Target, a CARD domain-containing protein from Protacanthopterygii: IHHLLGQKNNRVEFVDRHRSALIQTVTMVMPIADDLLQRGMMQGEKYAIIHAARTSQDQMRELYKILNNGEVKSAFYKILQDKERFLVQDLGGSIHTGARAHTHTPSNAE

Starting binder, a nanobody (VHH) of 126 residues: DVQLVESGGGLVQAGGSLRLSCAASGFTFDAFLEYWGRQAPGKGREWVSGIVIDRGLPAYASSVKGRFTISRDNAKNTLYLQMNNLKPEDTALYYCVKFVLTYSGGGYYYKPYAYWGQGTQVTVSS

Backbone model:
């Protein structure tokens, strides 16, 4: 079925699949970190390390270290949808869609 | 010389309230994050609540959300934690932490540096 693992697994897969692209393209990292902190999903020491990193790429690399379970990854996806809508659409294939879910074949979105 | 001094701890019965203070002196740099942590006997350190200074945004661990309120008095350079509806599991040494950026690498990158208070004991009896 198209939702064998549910919507959360699709979000988790997106986060894992596009790690390199997100590291290279997300520049406004601290608003995302603020939201994760407010959700109780990030510790203050990790927030401080992310804040102090020299580049947005290093900030994202440090942020990815806290994405250690499905719940946090799903929250991160939702935050990206809110704050980086265009990027999520481009990477998630909303133009190039994972429409093959009708065929029970995994999406090739990138 | 920077000093962070916590106060306001003590013994309180379950359901009670306490207000913790963290007074900073000698502090000449703006912190970017200030927070309260706690450590219960036999447990690791737990982040409790923080303020992202440049955004003015409070944040809370899920275990205290709705019961604790963090705030600052900028004129007094003092961080507060109002703790309501206290439970025995809130028993811990509470400490404040202030993060600043320090100048490093020949002037073009920063490293986080933390100032720590010694802590104030909170004991909640049932």
């Amino acid at each position: 079925i198209h939702h064998l693992l549910g919507q959360k697994n699709n979000r988790v897969e997106f986060v894992d699949r596009h790690r390199s692209a997100l590291i290279q393209t997300v520049t406004m990292v601290m608003p995302i970190a603020d939201d994760l902190l407010q959700r109780g999903m990030m510790q203050g020491e990790k927030y401080a390390i992310i804040h102090a990193a020299r580049t947005s790429q290093d900030q994202m690399r440090e942020l990815y270290k806290i994405l250690n379970n499905g719940e946090v990854k799903s929250a991160f996806y939702k935050i990206l949808q809110d704050k980086e809508r265009f990027l999520v659409q481009d990477l998630g294939g909303s133009i190039h869609t994972g429409a093959r879910a009708h065929t029970h074949t995994p999406s090739n979105a990138e | 010389d920077v000093q962070l001094v916590e106060s306001g701890g003590g013994l309180v019965q379950a359901g009670g309230s306490l207000r913790l203070s963290c007074a900073a002196s000698g502090f000449t740099f703006d912190a970017f994050l200030e927070y309260w942590g706690r450590q219960a006997p036999g447990k690791g350190r737990e982040w409790v609540s923080g303020i992202v200074i440049d955004r003015g945004l409070p944040a809370y661990a899920s275990s205290v959300k709705g019961r604790f309120t963090i705030s600052r008095d900028n004129a007094k350079n003092t961080l507060y934690l109002q703790m309501n509806n206290l439970k025995p599991e809130d028993t811990a040494l509470y400490y404040c932490v202030k993060f600043v950026l320090t100048y490093s690498g020949g002037g073009y990158y920063y490293k986080p540096y933390a100032y720590w208070g010694q802590g104030t004991q909170v004991t909640v009896s049932s």

The site was largely helical, and included the target's D34, L37 and Q38, the stretch from G44 to A52, and the loop residue R54. The nanobody's CDR2 lay against D34, L37, Q38 and Y47. CDR1 covered G44, E45, Y47, A48 and H51, while CDR3 reached from E45 to R54. Residues are numbered sequentially along each chain, not by an antibody scheme.

Every structure and binding effect described here was predicted by computation, and none was measured. All replacements were in the binder, and each variant was built on the baseline, the best design up to that point.

## Variant 1: P58I

P58, in CDR2, hydrogen-bonded through its backbone to the target's Q38. The predicted effect of P58I was large and positive, and this variant became the baseline.

I58 itself only grazed Q38. Elsewhere, the binder's D54 gained a hydrogen bond to the target's H51, and L33 and P112 picked up the target's A48 and I49, respectively, although Y35 lost its bond to the target's E45. Removing proline's backbone constraint may have let the binder settle differently.

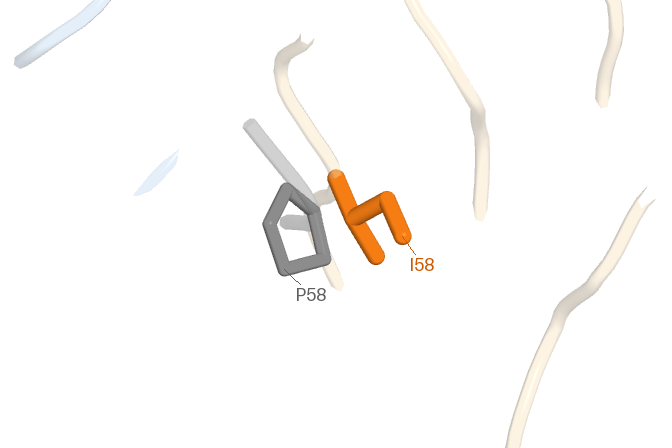
P58I has no target residue near enough to draw; in the close-ups, old side chains are gray, new ones orange and target residues blue. Dashes in these pictures mark polar contacts in a single prediction; the discussion ignores those that don't recur across predictions.

## Variant 2: F32V, D54E, Y108R, P112Y

F32 rested on the target's A48 and H51, and the binder's D54 hydrogen-bonded to that histidine. Y108 made a backbone hydrogen bond to the target's R54, while P112 covered its A48, I49 and A52. The variant scored far below the baseline.

No reliable pose emerged. Shrinking F32 or crowding position 112 could have spoiled the fit against the helix, but the replacements could not be separated.

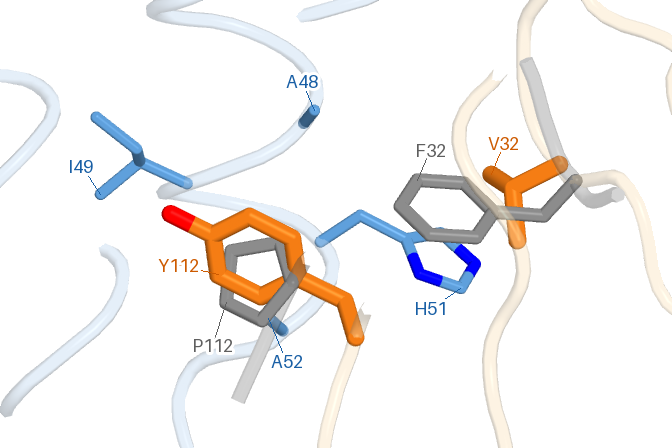
P112Y and F32V are shown with the target's A48, I49, H51 and A52.

## Variant 3: G106S, Y108R

In CDR3, G106 had no lasting contact, and Y108 bonded through its backbone to the target's R54. The predicted effect was neutral, and the baseline stayed.

Neither new residue held a consistent contact, suggesting that this part of the loop contributed little at this stage.

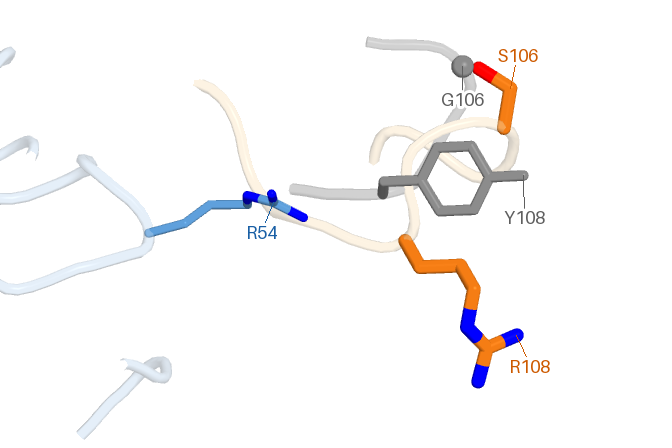
Y108R and G106S are shown with the target's R54.

## Variant 4: F32L, R55K

F32 lay on the target's A48 and H51. R55, in CDR2, leaned on the target's M30 and formed a salt bridge with its D34. The pair was predicted to destabilize the complex strongly.

L32 kept the same partners, and K55 kept the salt bridge but lost M30. The binder's D54 no longer bonded to H51, and L33 and P112 left A48. Conserving hydrophobicity and charge was apparently insufficient; the flat shapes of the ring and the guanidinium group may have mattered.

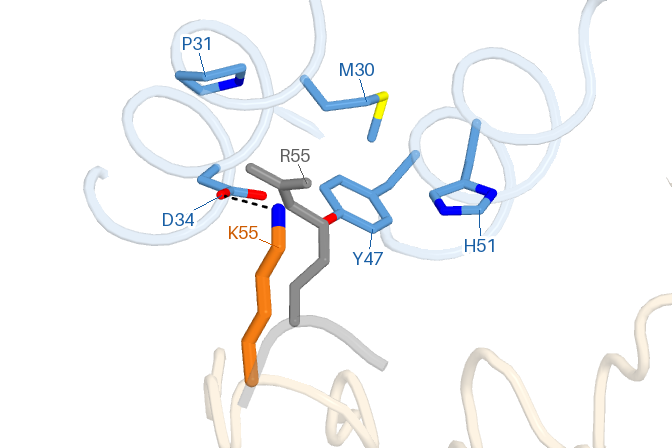
R55K is shown with the target's M30, P31, D34, Y47 and H51.

## Variant 5: V52R

The binder's V52, in CDR2, sat against the target's Y47. V52R was computed to be highly unfavorable.

The complex could no longer be modelled with confidence. A long, charged side chain probably could not be accommodated where a compact hydrophobic one had met the aromatic ring.

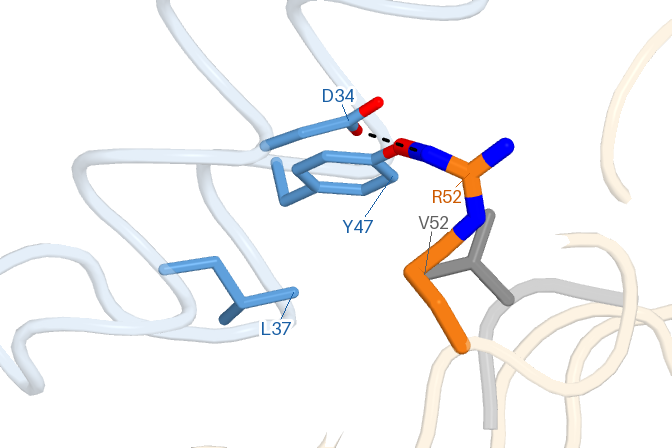
V52R is shown with the target's D34, L37 and Y47.

## Variant 6: Y108R, Y110R

Y108 had its backbone bond to the target's R54, whereas Y110 only brushed the target's A52. This variant scored above the baseline and replaced it.

R108 kept the backbone bond. R110 hydrogen-bonded to the backbone of the target's A52 and A53 and lay against A52 and R54, despite sharing the latter's charge. Y109 lost its contact with R54. A positive side chain can suit the exposed carbonyls at the end of a helix. Since Y108R had been part of a neutral variant, Y110R was the likelier contributor, though it was not tested alone.

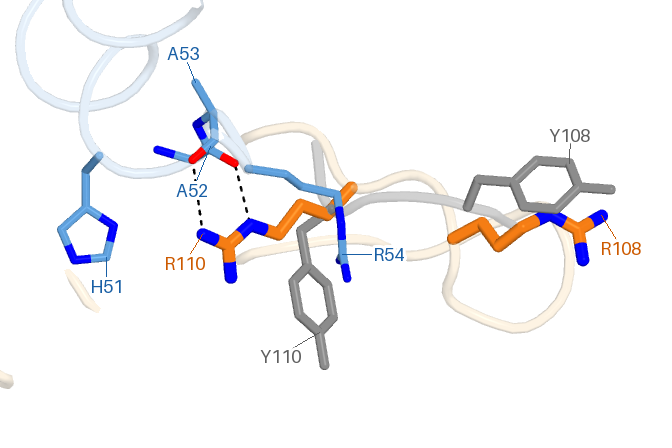
Y110R and Y108R are shown with the target's H51, A52, A53 and R54.

## Variant 7: F32L, L57F, F99L, R108Y

On the target, F32 touched A48 and H51, L57 touched D34 and Q38, F99 touched E45 and A48, and R108 bonded to R54. The predicted effect was strongly negative.

F57 added the target's L37, but L32 lost A48, L99 lost E45, and Y108 scarcely reached R54. I58's backbone bond to Q38, present in this baseline, disappeared, as did R110's bond to A52. Trimming both phenylalanines may have loosened the packing on the helix.

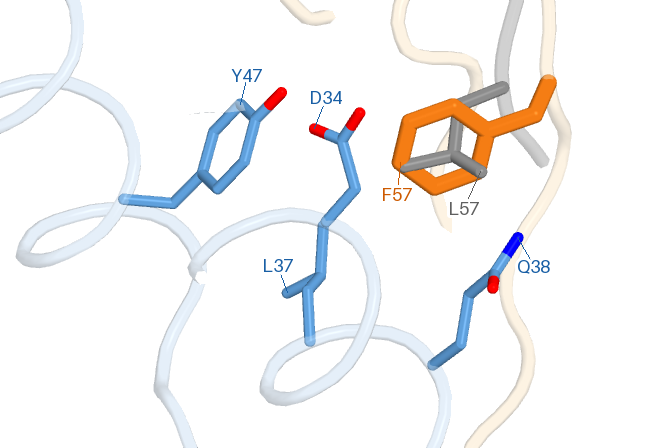
L57F is shown with the target's D34, L37, Q38 and Y47.

## Variant 8: R55Y, F99V

R55 paired with the target's D34 and touched its M30, while F99 spanned its E45 and A48. These replacements were predicted to destabilize the complex greatly.

Y55 only skimmed the target's Y47 and H51, and V99 hardly reached A48. F32 and Y35 gained some packing, but the binder's D54 and I58 lost their hydrogen bonds. Giving up the salt bridge, the large ring at 99, or both was the likely cost.

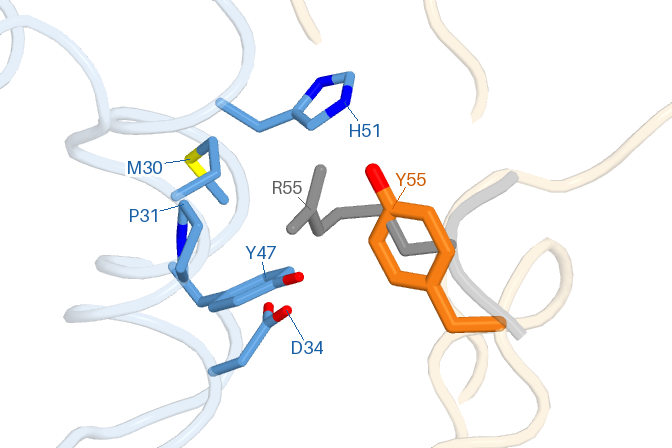
R55Y is shown with the target's M30, P31, D34, Y47 and H51.

## Variant 9: F32L, R55K, F99Q, R108P

F32 and F99 shared the target's A48, R55 engaged its M30 and D34, and R108 bonded to its R54. The result scored well below the baseline, a large loss.

K55 again kept the salt bridge without M30, and L32 added the target's Y47. Q99 lost E45, and P108, lacking a backbone amide hydrogen, held no stable contact. The binder's D54 and I58 lost their bonds. F32L and R55K had already scored poorly together and may have been sufficient here.

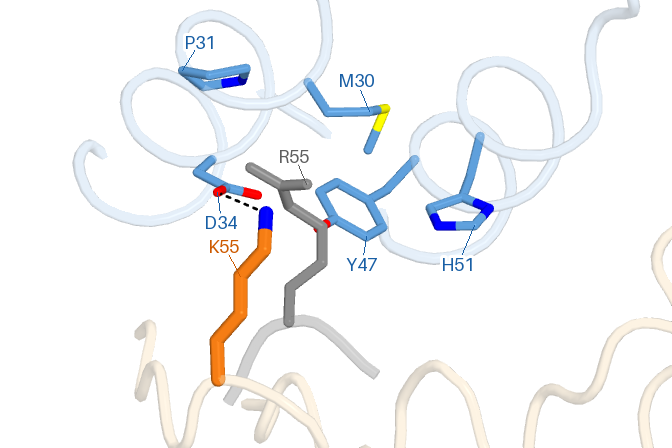
R55K is shown among the target's M30, P31, D34, Y47 and H51.

## Variant 10: F32V, R110Y

F32 covered the target's A48 and H51, and R110 bonded to the backbone of its A52 and A53. The combination was computed to be very unfavorable.

V32 made no persistent contact, and Y110 merely grazed A52. Valine was probably too short to reach the helix, and restoring tyrosine may have undone the gain of variant 6.

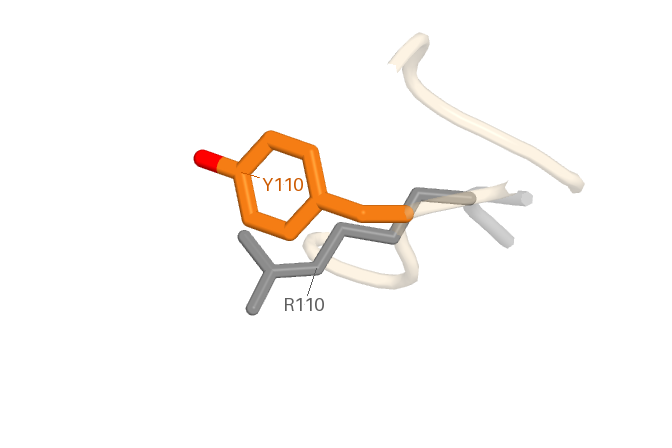
R110Y is shown with the old binder laid onto the new pose, and no target residue is near enough to draw.

## Variant 11: F32L, Y35N

Both positions were in CDR1, with F32 on the target's A48 and H51 and Y35 on its G44. The predicted effect was negative and large.

L32 retained only H51, and N35 nearly lost G44. I58's bond to Q38 and R110's bond to A52 also went. Glycine leaves a helix surface exposed, and a broad ring probably covered it better than asparagine could, although F32L alone might have explained the loss.

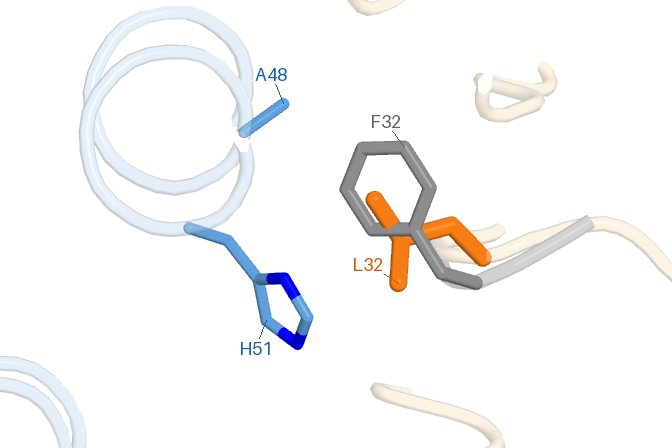
F32L is shown with the target's A48 and H51.

## Variant 12: F32H, L33Q, A59W, P112M

On the target, F32 met A48 and H51, L33 met G44, A59 met L37 and Q38, and P112 met A48, I49 and A52. The variant scored far below the baseline.

Its pose was too uncertain to interpret. Added polarity in CDR1 and tryptophan's bulk in place of alanine were both plausible causes.

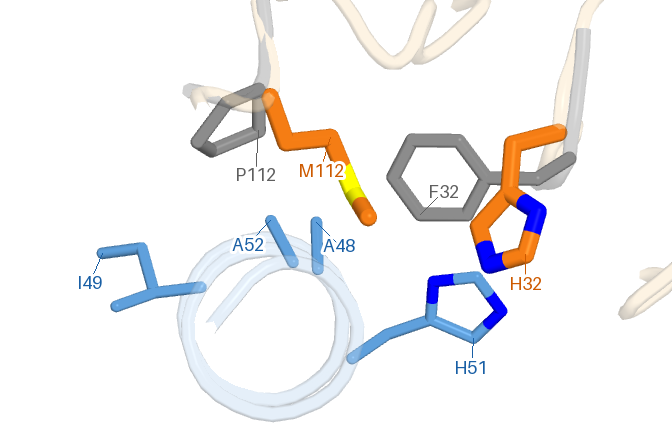
P112M and F32H are shown with the target's A48, I49, H51 and A52, the variant laid onto the earlier design's pose.

## Variant 13: P112I

P112, in CDR3, nestled against the target's A48, I49 and A52. P112I was predicted to destabilize the complex.

I112 kept the alanines but lost I49, and R110 lost its bond to A52 and its packing on the target's R54. In this version of the loop, proline's rigidity may have helped position R110.

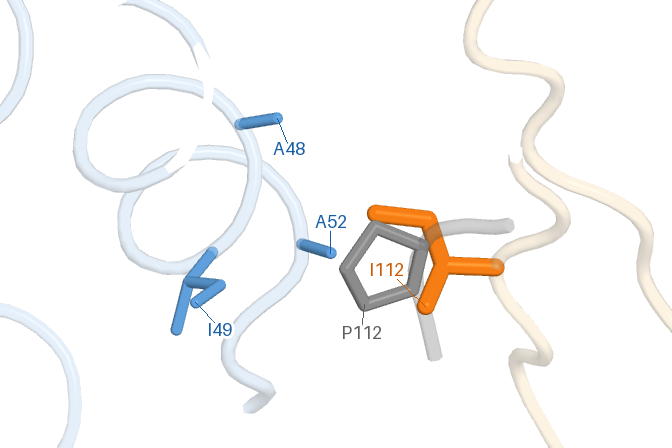
P112I is shown with the target's A48, I49 and A52.

## Variant 14: R110K

R110 bonded to the backbone of the target's A52 and A53 and lay along its R54. R110K scored about level with the baseline and was not carried forward.

K110 kept only the packing on A52, and I58 lost its bond to Q38. Arginine's particular hydrogen bonds therefore seemed dispensable; a long, positive side chain may have been enough.

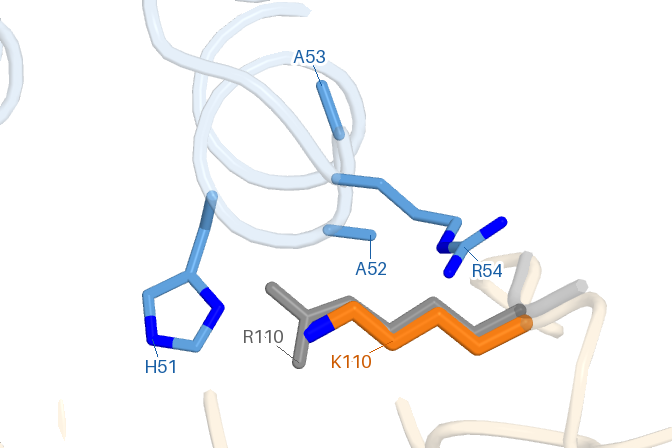
R110K is shown with the target's H51, A52, A53 and R54.

## Variant 15: V52N, D54Q, L101V, R108Y

The binder's V52 and D54 contacted the target's Y47 and H51, respectively, while L101 touched the target's A52 and R108 its R54. The set was computed to be highly unfavorable.

No dependable pose was found. As with V52R, a polar group had replaced the valine facing Y47, a possible cause that the other replacements obscured.

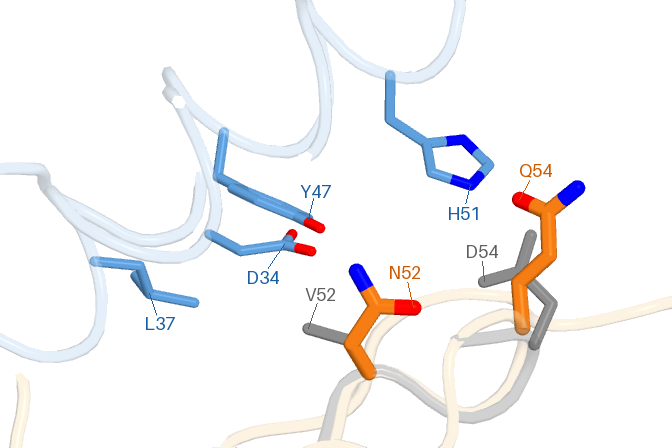
V52N and D54Q are shown with the target's D34, L37, Y47 and H51, the variant laid onto the earlier design's pose.

## Variant 16: L101Y, G106S, K111E, P112I

In CDR3, L101 rested on the target's A52, K111 brushed it, and G106 had no regular partner. P112 touched the target's A48, I49 and A52. The predicted effect was positive, and the variant became the baseline.

Y101 packed on H51 and A52 and hydrogen-bonded to the side chain and backbone of H51. S106 grazed the target's R54, E111 made no lasting contact, and I112 kept only A48. R108 paired backbone to backbone with R54, and Y109 reached the target's A53 and bonded to its E62, while R110's contacts shifted. Tyrosine's ring and hydroxyl made L101Y an attractive explanation, but it was not isolated. Because P112I alone had scored lower, the others apparently offset or altered its effect.

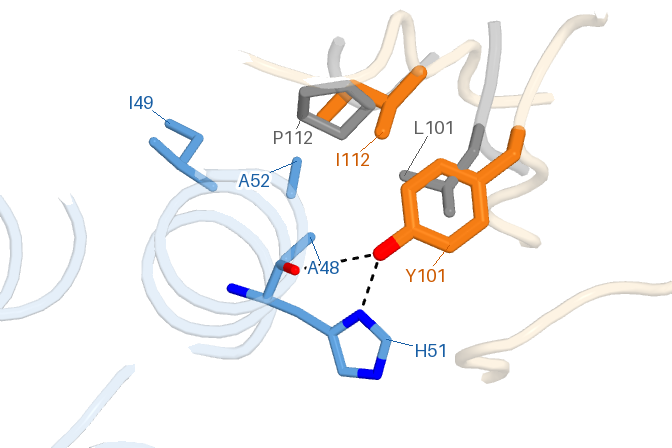
P112I and L101Y are shown with the target's A48, I49, H51 and A52.

## The final design

Variant 16 was the best overall and scored far above the start, with a confidently predicted interface. It carried P58I, L101Y, G106S, Y108R, Y110R, K111E and P112I.

Final sequence: DVQLVESGGGLVQAGGSLRLSCAASGFTFDAFLEYWGRQAPGKGREWVSGIVIDRGLIAYASSVKGRFTISRDNAKNTLYLQMNNLKPEDTALYYCVKFVYTYSGSGRYREIYAYWGQGTQVTVSS

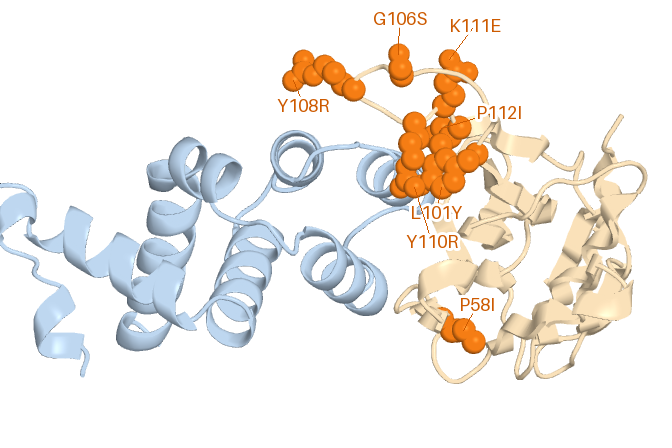
The final complex is shown with the target pale blue, the binder pale orange and the side chains that differ from the start as orange spheres.

## What the target wanted

The predictions favored broad rings over the target's small helix residues, with F32 and F99 on A48 and Y35 on G44. Every variant that replaced one scored far lower, although always with other replacements present. In CDR2 they favored compact, hydrophobic V52 against the target's Y47, arginine at 55 against its M30 and D34, and isoleucine over proline at 58, the clearest single gain.

Around the target's H51 to R54, the favored design offered hydrogen-bonding side chains from the binder's D54 and Y101, and a long positive residue at 110, where lysine had scored like arginine. Its R108 formed a salt bridge with the target's D58, and Y109 bonded to the target's E62.

The predictions argued against arginine at binder position 52 and, less directly, against other polar residues there, smaller side chains in place of those rings, and replacement of R55. Isoleucine at 112 was disfavored alone and was carried forward only with other CDR3 replacements.